Antibody Fv design against a RelE/StbE family toxin

The target is the toxin module of a bacterial toxin-antitoxin system of the RelE/StbE family.

Target sequence: MPQIVFTATALRDLERLREFLRSKNPPAAQRAASAIINTIRKLESYPDIGRPIDDNDFSFRELLIDFGDTGYLAMYQYDGGERLTVLCIRHQKEAGY

Starting Fv, numbered sequentially along each chain: VH: DVQLQESGPGLVKPSQSLSLTCSVTGYSITSGAGWNWIRQFPGNKLEWMGYISSYGPLNYNPSLKNRVSITRDTSKNQFFLKLNSVTAEDTARYYCTRLQQTLDYWGQGTLVTVSA VL: DIVMTQSQKFMSTSVGDRVSITCKASQNIYSDLAWYQQKPGQSPKLLIYSASRRHTGVPDRFTGSGSGTDFTLTINNMKSEDLADYFCQQDFSSTITFGAGTKLELK

Predicted structure:
């Protein structure tokens, strides 16, 4: 089972997403952060469950994380080794708002 | 279109090994998915048996107590199930499936009967 | 292992009805829940993933709802081709598990 590693960018993304919700609904911010982290942990058991995002390099993948009426996406890289790297995390509808 | 097809003997004697092949067309088994075996018992109960990554790492159902092994032949685009020391309780319809987001493609299933 | 409980083994319904099938997880699985339809002699077919997302080609009359431990598959305007077994499934834990199924029957 691979060890999950977060980049500095992914950790900053998690904090950014948590802070956004905390300003509007503090209990939801805690539940959302827990949902993201616990859903990412299933990649230890199913590292291929995220869909490939690059037609030429299947090691780059995207994990869908649903929480209530909203969702998040975690981009990660896994090449079959001992480490799986979470590269960034974003809200599903962040782009183009 | 992704298609999965199970094949193998339909009858196995107790204490022997059950061996099945899943042939995959329309998608490479090395291209970013998980490859699973699932069985359905008489009475409709579904049991996930295990998973092999597109890169090779394995995840088995602990309830099968090391009786299960999953392997692959990437040159034939096939993956395999071996279940050792079978009993009548292993009589089931065996499916191979793809895991990407969830179990999205299933084979037709093949019935395996364990009987003397 | 996470136990998935579908408390109703059989449900009687009529064409045109709204039908709700429930599934309960033995612990919080967030939204890591899928629903499958199985007709006699066929393999299971994916209907809903991530608790509420319809798989491609699934009619709008099928909706999934719930999160945490309590989940519901709803069929609006029940049709005769919807008579089947329905299974829930979780992939939150290291071992994928299924509910025992709910069979829809005509009254």
């Amino acid at each position: 089972m691979p060890q999950i590693v977060f980049t500095a960018t992914a950790l900053r993304d998690l904090e950014r997403l948590r802070e956004f919700l905390r300003s509007k609904n503090p209990p939801a911010a805690q539940r959302a952060a827990s949902a993201i982290i616990n859903t990412i942990r299933k990649l230890e058991s199913y590292p291929d469950i995220g869909r490939p995002i690059d037609d030429n390099d299947f090691s780059f993948r995207e994990l869908l994380i649903d929480f209530g009426d909203t969702g998040y996406l975690a981009m990660y890289q896994y090449d079959g080794g001992e480490r799986l790297t979470v590269l960034c995390i974003r809200h599903q509808k962040e782009a183009g708002y | 279109d992704v298609q999965l097809q199970e094949s193998g003997p339909g009858l196995v004697k107790p204490s022997q090994s059950l061996s099945l092949t899943c042939s995959v067309t329309g998608y490479s088994i090395t291209s970013g998915a998980g490859w699973n075996w699932i069985r359905q018992f008489p009475g409709n109960k579904l049991e996930w048996m295990g998973y092999i990554s597109s890169y090779g790492p394995l995840n088995y159902n602990p309830s099968l107590k090391n009786r299960v092994s999953i392997t692959r032949d990437t040159s034939k685009n096939q993956f395999f199930l071996k279940l050792n020391s079978v009993t009548a309780e292993d009589t089931a319809r065996y499916y191979c499936t793809r895991l990407q987001q969830t179990l999205d493609y299933w084979g037709q299933g093949t019935l395996v009967t364990v009987s003397a | 292992d996470i136990v998935m409980t579908q408390s109703q083994k059989f449900m009687s319904t009529s064409v045109g009805d709204r039908v709700s099938i429930t599934c309960k997880a033995s612990q919080n699985i967030y939204s890591d829940l899928a629903w499958y339809q199985q007709k006699p002699g066929q393999s299971p077919k994916l209907l809903i993933y991530s608790a509420s997302r319809r798989h491609t080609g699934v009619p709008d009359r099928f909706t999934g709802s719930g999160s945490g431990t309590d989940f519901t598959l709803t069929i609006n305007n029940m049709k005769s081709e919807d008579l089947a077994d329905y299974f829930c499934q979780q992939d939150f834990s290291s071992t994928i598990t299924f509910g025992a199924g709910t069979k829809l029957e005509l009254k």

All structures and outcomes here come from computational prediction, and none is measured in an assay.

The first trial, VH p.Ser54Val with VL p.Tyr30Ser/p.Asp91Tyr, is predicted to bind far more weakly than the starting design. Originally, VH Ser54 hydrogen-bonds to target Asp48, VL Tyr30 lies against target Ala35 and hydrogen-bonds to Asn38, and VL Asp91 forms a salt bridge with target Lys42. The swaps remove a hydroxyl, a ring and a charge together. The variant cannot be placed reliably, and the starting design remains the incumbent.

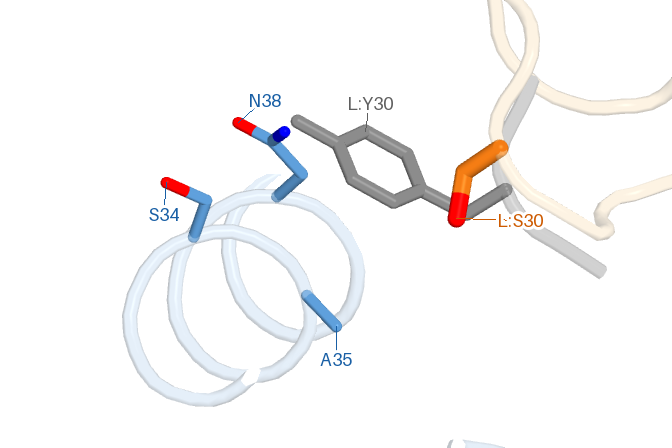
VL p.Tyr30Ser beside target Ser34, Ala35 and Asn38, with the old side chain gray, the new one orange and target residues blue. The close-ups each come from a single predicted structure, whose polar contacts are dashed; the text counts only contacts that most of the models share.

VH p.Leu99Gly with VL p.Ser31Gln/p.Phe92Ser is also predicted to be very damaging. In the incumbent, VH Leu99 rests against target Tyr46 and Ile49, VL Ser31 against target Asp66, and VL Phe92 against target Asn38. Stripping away large hydrophobic side chains plausibly leaves gaps, though no dependable structure emerges to confirm it.

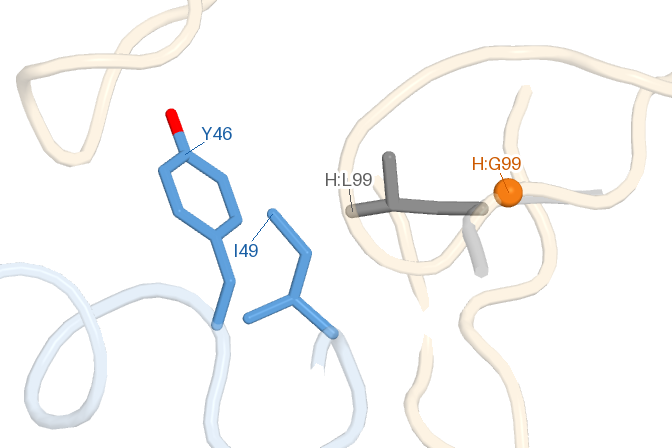
VH p.Leu99Gly near target Tyr46 and Ile49, overlaid on the earlier design's pose.

With VH p.Tyr55Lys/p.Gln100Leu and VL p.Thr95Val, the Fv is predicted to bind more tightly. VH Lys55 gives up the tyrosine's hydrogen bond to the backbone of target Ser59 but still lies along target Tyr78, Asp79 and Gly80. Its charge may suit Asp79, although no salt bridge appears. VH Leu100 only grazes target Arg51, where the glutamine made closer contact, and VL Val95 keeps the backbone hydrogen bond to target Tyr46. These contacts do not explain the gain. All three swaps enter the incumbent.

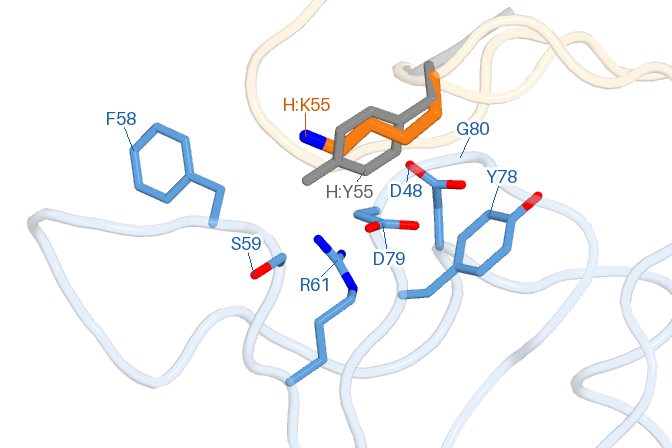
VH p.Tyr55Lys with target Asp48, Phe58, Ser59, Arg61, Tyr78, Asp79 and Gly80.

VL p.Ser31Asn, tried alone, is predicted to weaken binding greatly. The asparagine in CDR-L1 sits against target Asp66 just as the serine does, so the contacts offer no reason for the drop. The incumbent keeps its serine.

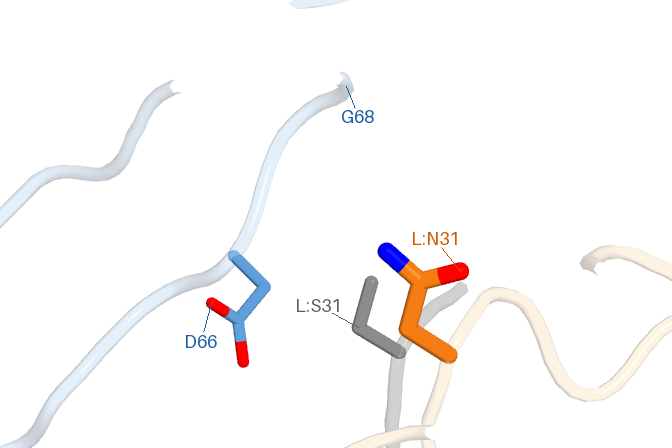
VL p.Ser31Asn next to target Asp66 and Gly68.

Much weaker binding is predicted for VH p.Leu99Met with VL p.Ser50Thr/p.Ile96Tyr. VH Leu99 and VL Ile96 both lie against target Tyr46 in the incumbent, and VL Ser50 hydrogen-bonds to target Asp66. A longer chain and a bulky ring may crowd Tyr46, but the variant's placement is too uncertain to tell. The swaps are dropped.

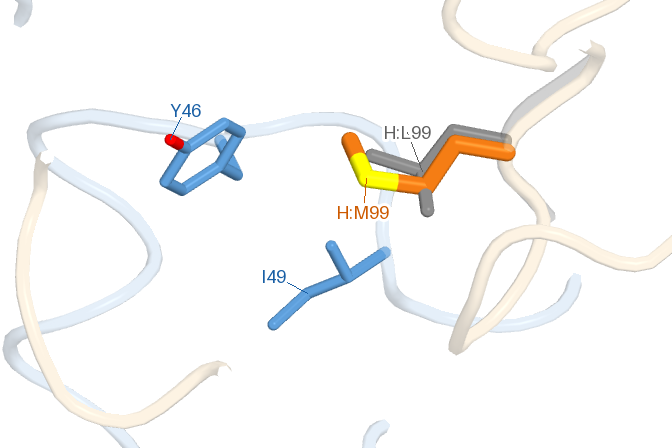
VH p.Leu99Met beside target Tyr46 and Ile49.

In CDR-H3, VH p.Gln101Pro is predicted to be damaging. The glutamine's backbone hydrogen-bonds to that of target Ile49, whereas proline hardly reaches it. Proline has no amide hydrogen and restricts the loop's shape, and either could account for this. Some contacts appear elsewhere, including VH Ser54 with target Arg61, but VH Trp48 leaves target Tyr46 and VH Tyr51 loses its bond to the backbone of target Asp48. Glutamine stays.

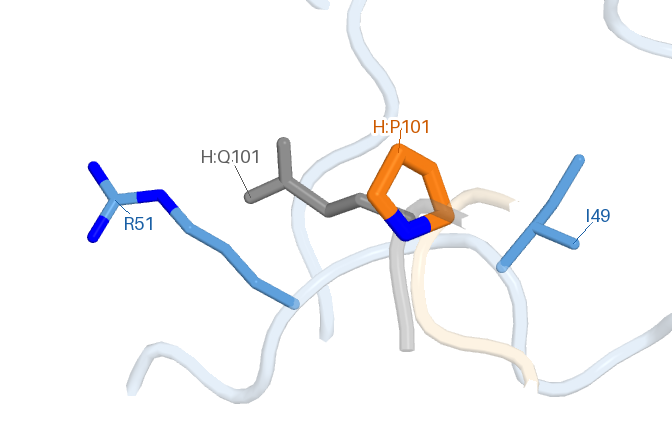
VH p.Gln101Pro with target Ile49 and Arg51.

The CDR-H2 combination VH p.Ser53His/p.Lys55Ile/p.Asn59Lys is predicted to bind far more weakly. The incumbent uses VH Ser53 to hydrogen-bond to target Asp48, VH Lys55 to cover target Tyr78 through Gly80, and VH Asn59 to bond to the backbone of target Ser45. Larger residues may not fit where the short polar ones sit. No trustworthy complex is obtained, and the incumbent stands.

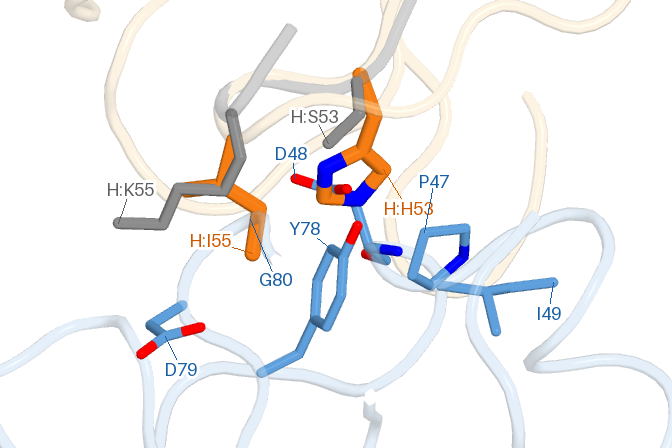
VH p.Ser53His/p.Lys55Ile overlaid on the earlier design's pose, with target Pro47 to Ile49 and Tyr78 to Gly80.

On its own, VH p.Ser54Asn is predicted to be severely damaging. Serine hydrogen-bonds to target Asp48 through both backbone and side chain, while asparagine makes only marginal contact. The interface also shifts: VH Gly32 loses its bond to target Arg61 and VH Trp48 leaves target Tyr46, while VH Gln101 gains a bond to the backbone of target Leu64. Polarity alone seems insufficient here, and the compact serine is retained.

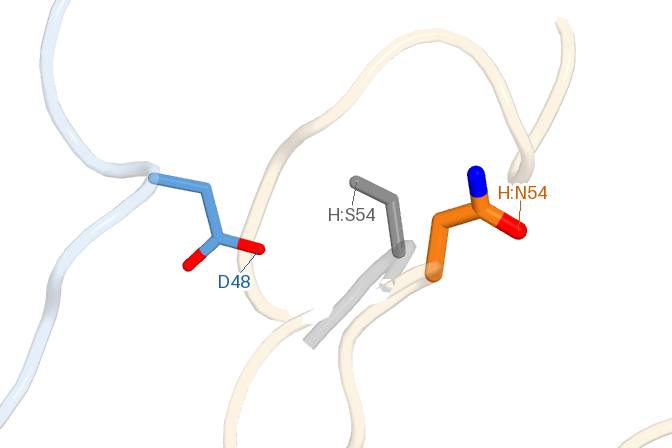
VH p.Ser54Asn next to target Asp48.

For VH p.Ser31Met/p.Ala33His with VL p.Ser93Val, the prediction is much weaker binding. In the incumbent, VH Ser31 touches target Phe58, VH Ala33 sits at the fringe of target Asp48 and Arg61, and the backbone of VL Ser93 bonds to target Tyr46. Every swap adds bulk, so crowding is possible, but the binding geometry is unresolved. None is kept.

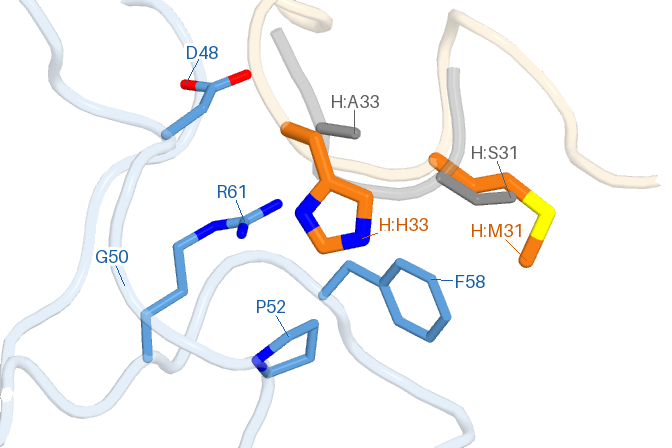
VH p.Ser31Met/p.Ala33His with target Asp48, Gly50, Pro52, Phe58 and Arg61.

VL p.Phe92Met, in CDR-L3, is predicted to be advantageous. Both side chains rest against Asn38 on the target's helix, so the contacts do not reveal the cause. Flexible methionine may follow the helix surface better than a rigid ring does. This variant becomes the incumbent.

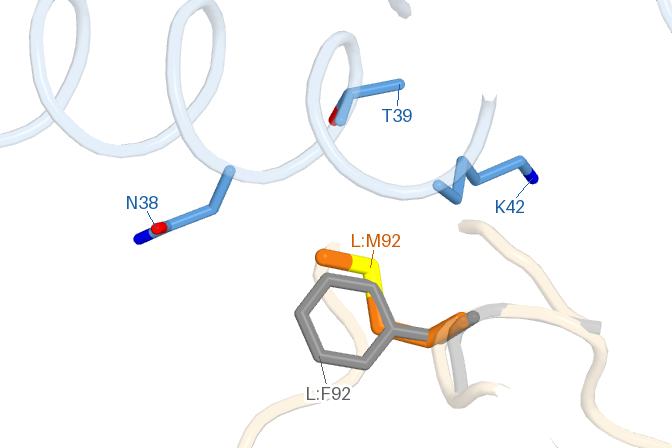
VL p.Phe92Met beside target Asn38, Thr39 and Lys42.

Tighter binding is predicted for VH p.Gly32Ala/p.Leu58Ile with VL p.Ser31Asn. VH Ala32 trades glycine's backbone hydrogen bond to target Arg61 for close contact with target Pro52, Phe58 and Arg61, a surface that can accommodate a methyl group. VH position 58 has no stable target contact before or after. VL Asn31 still lies against target Asp66, but now also touches Phe67 and hydrogen-bonds to the backbones of Asp66 and Gly68. Nearby, VL Tyr30 reaches target Phe67 and VL Ser67 bonds to the backbone of target Gly68. The same asparagine was predicted to be very damaging earlier, so its effect apparently depends on the surrounding sequence. No swap can be credited alone, and all three join the incumbent.

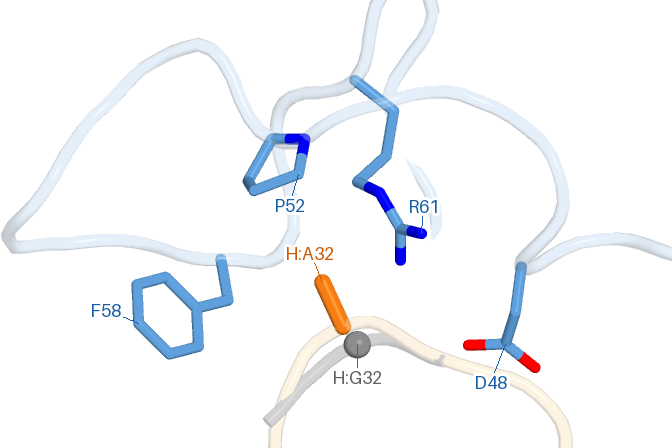
VH p.Gly32Ala with target Asp48, Pro52, Phe58 and Arg61.

VH p.Gly34Glu/p.Tyr51Trp with VL p.Tyr30Glu is predicted to bind far more weakly. VH Gly34 lies at the edge of target Asp48, where a glutamate could be repelled. VH Tyr51 covers target Tyr46 and Pro47 and hydrogen-bonds to Asp48, a role tryptophan may be unable to copy. VL Tyr30 gives up the ring that meets target Ala35, Asn38 and Phe67. Without a credible structure these explanations remain tentative, and the incumbent is unchanged.

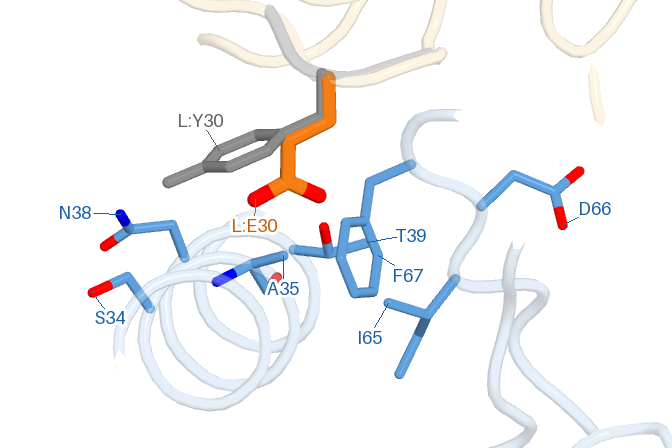
VL p.Tyr30Glu overlaid on the earlier design's pose, with target Ser34, Ala35, Asn38, Thr39 and Ile65 to Phe67.

Combining VH p.Ser31Gly with VL p.Tyr30Glu/p.Ser94Thr is likewise predicted to be very damaging. The swaps remove the side chain touching target Phe58, replace the VL Tyr30 ring with a charge, and add a branch where the VL Ser94 backbone bonds to target Tyr46. This variant cannot be reliably positioned either and is discarded. The repeated glutamate is a suspect, but it is never tested alone.

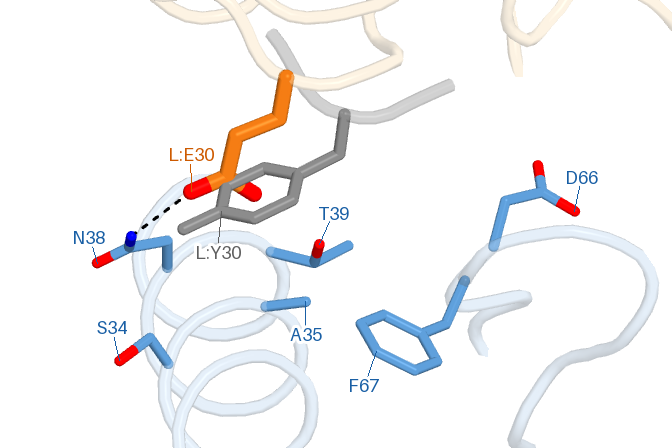
VL p.Tyr30Glu with target Ser34, Ala35, Asn38, Thr39, Asp66 and Phe67.

A large loss of binding is predicted for VL p.Ser50Arg/p.Asp91Ala/p.Val95Ile. VL Arg50 replaces serine's hydrogen bond to target Asp66 with a salt bridge and reaches target Leu64, and VL Ile95 keeps the backbone bond to target Tyr46. However, VL Ala91 loses both the salt bridge and the backbone bond to target Lys42. VL Tyr30 and Asn31 also leave target Phe67, and the VL Asn31 bond to target Gly68 disappears. The new ion pair apparently cannot offset these losses, and the incumbent holds.

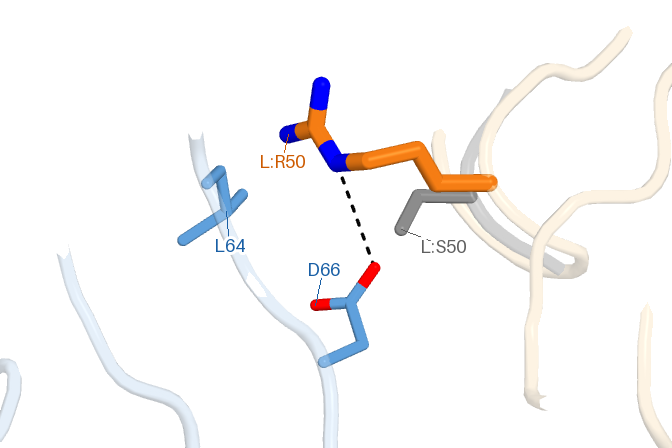
VL p.Ser50Arg beside target Leu64 and Asp66.

VL p.Met92Thr is predicted to bind much more weakly. In the incumbent, methionine spans target Asn38 and Lys42, but threonine only brushes Lys42. Further away, VH Ala32 leaves target Phe58, and VH Tyr51 loses target Pro47 and its bond to the Asp48 backbone while gaining one to the Ser45 backbone. A short, branched side chain probably cannot cover the helix, letting the Fv shift. Methionine is kept.

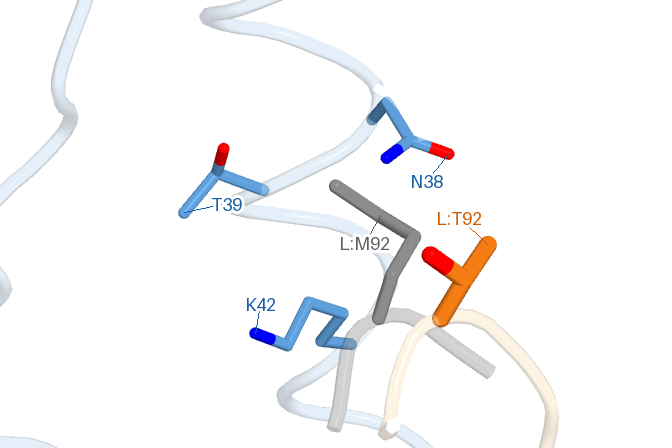
VL p.Met92Thr with target Asn38, Thr39 and Lys42.

VH p.Ser54Thr with VL p.Tyr49Phe/p.Asp91Gly is predicted to be damaging. VH Thr54 keeps the backbone bond to target Asp48 but loses the side-chain bond, despite having a hydroxyl. VL Gly91 forfeits the aspartate's interactions with target Lys42, while VL position 49 only skims target Leu64 with either ring. VH Tyr51 also leaves target Pro47, and VL Ile96 loses its backbone bond to target Tyr46. The lost polar contacts are a likely cause, though the swaps cannot be separated. The incumbent is retained.

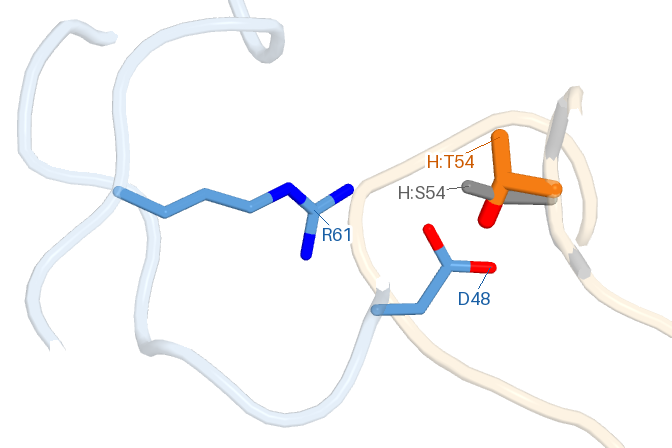
VH p.Ser54Thr beside target Asp48 and Arg61.

The best design carries VH p.Gly32Ala/p.Tyr55Lys/p.Leu58Ile/p.Gln100Leu and VL p.Ser31Asn/p.Phe92Met/p.Thr95Val. Its interface is modelled with confidence, and it is predicted to bind far more tightly than the starting Fv.

Final sequence: VH: DVQLQESGPGLVKPSQSLSLTCSVTGYSITSAAGWNWIRQFPGNKLEWMGYISSKGPINYNPSLKNRVSITRDTSKNQFFLKLNSVTAEDTARYYCTRLLQTLDYWGQGTLVTVSA VL: DIVMTQSQKFMSTSVGDRVSITCKASQNIYNDLAWYQQKPGQSPKLLIYSASRRHTGVPDRFTGSGSGTDFTLTINNMKSEDLADYFCQQDMSSVITFGAGTKLELK

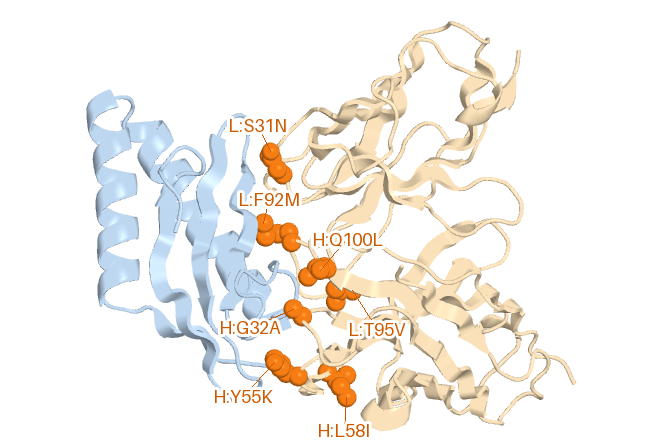
The whole final complex, with the target pale blue, the binder pale orange and side chains that differ from the start as orange spheres.

The predictions favor a binder that closely fits the target loop from Tyr46 to Ile49. Target Tyr46 is enclosed by the hydrophobic side chains of VH Trp48, Tyr51 and Leu99 and VL Ile96, and it bonds to the backbone of VL positions 93 to 96. Target Asp48 suits the hydroxyls of VH Tyr51, Ser53 and Ser54, with serine preferred at 54. Target Ile49 pairs with the backbone at VH position 101, where proline is best avoided.

On the target's helix, the favored arrangement has acidic VL Asp32 and Asp91 at Lys42, aromatic VL Tyr30 at Ala35 and Asn38, and a long, flexible VL Met92 across Asn38 and Lys42. Target Asp66 is met by the hydroxyl of VL Ser50 and the charge of VL Arg53. Small VH Ala32 against target Pro52, Phe58 and Arg61, VH Lys55 along target Tyr78 to Gly80, and VL Asn31 along target Asp66 to Gly68 are favored only as parts of combinations.

The predictions argue against shortening VL position 92 and against moving VL Asn31 into another sequence without rechecking it. They also disfavor variants that remove the VL Asp91 charge, replace the VL Tyr30 ring or add bulk around target Tyr46 and Asp48, although most of that evidence comes from several swaps made together.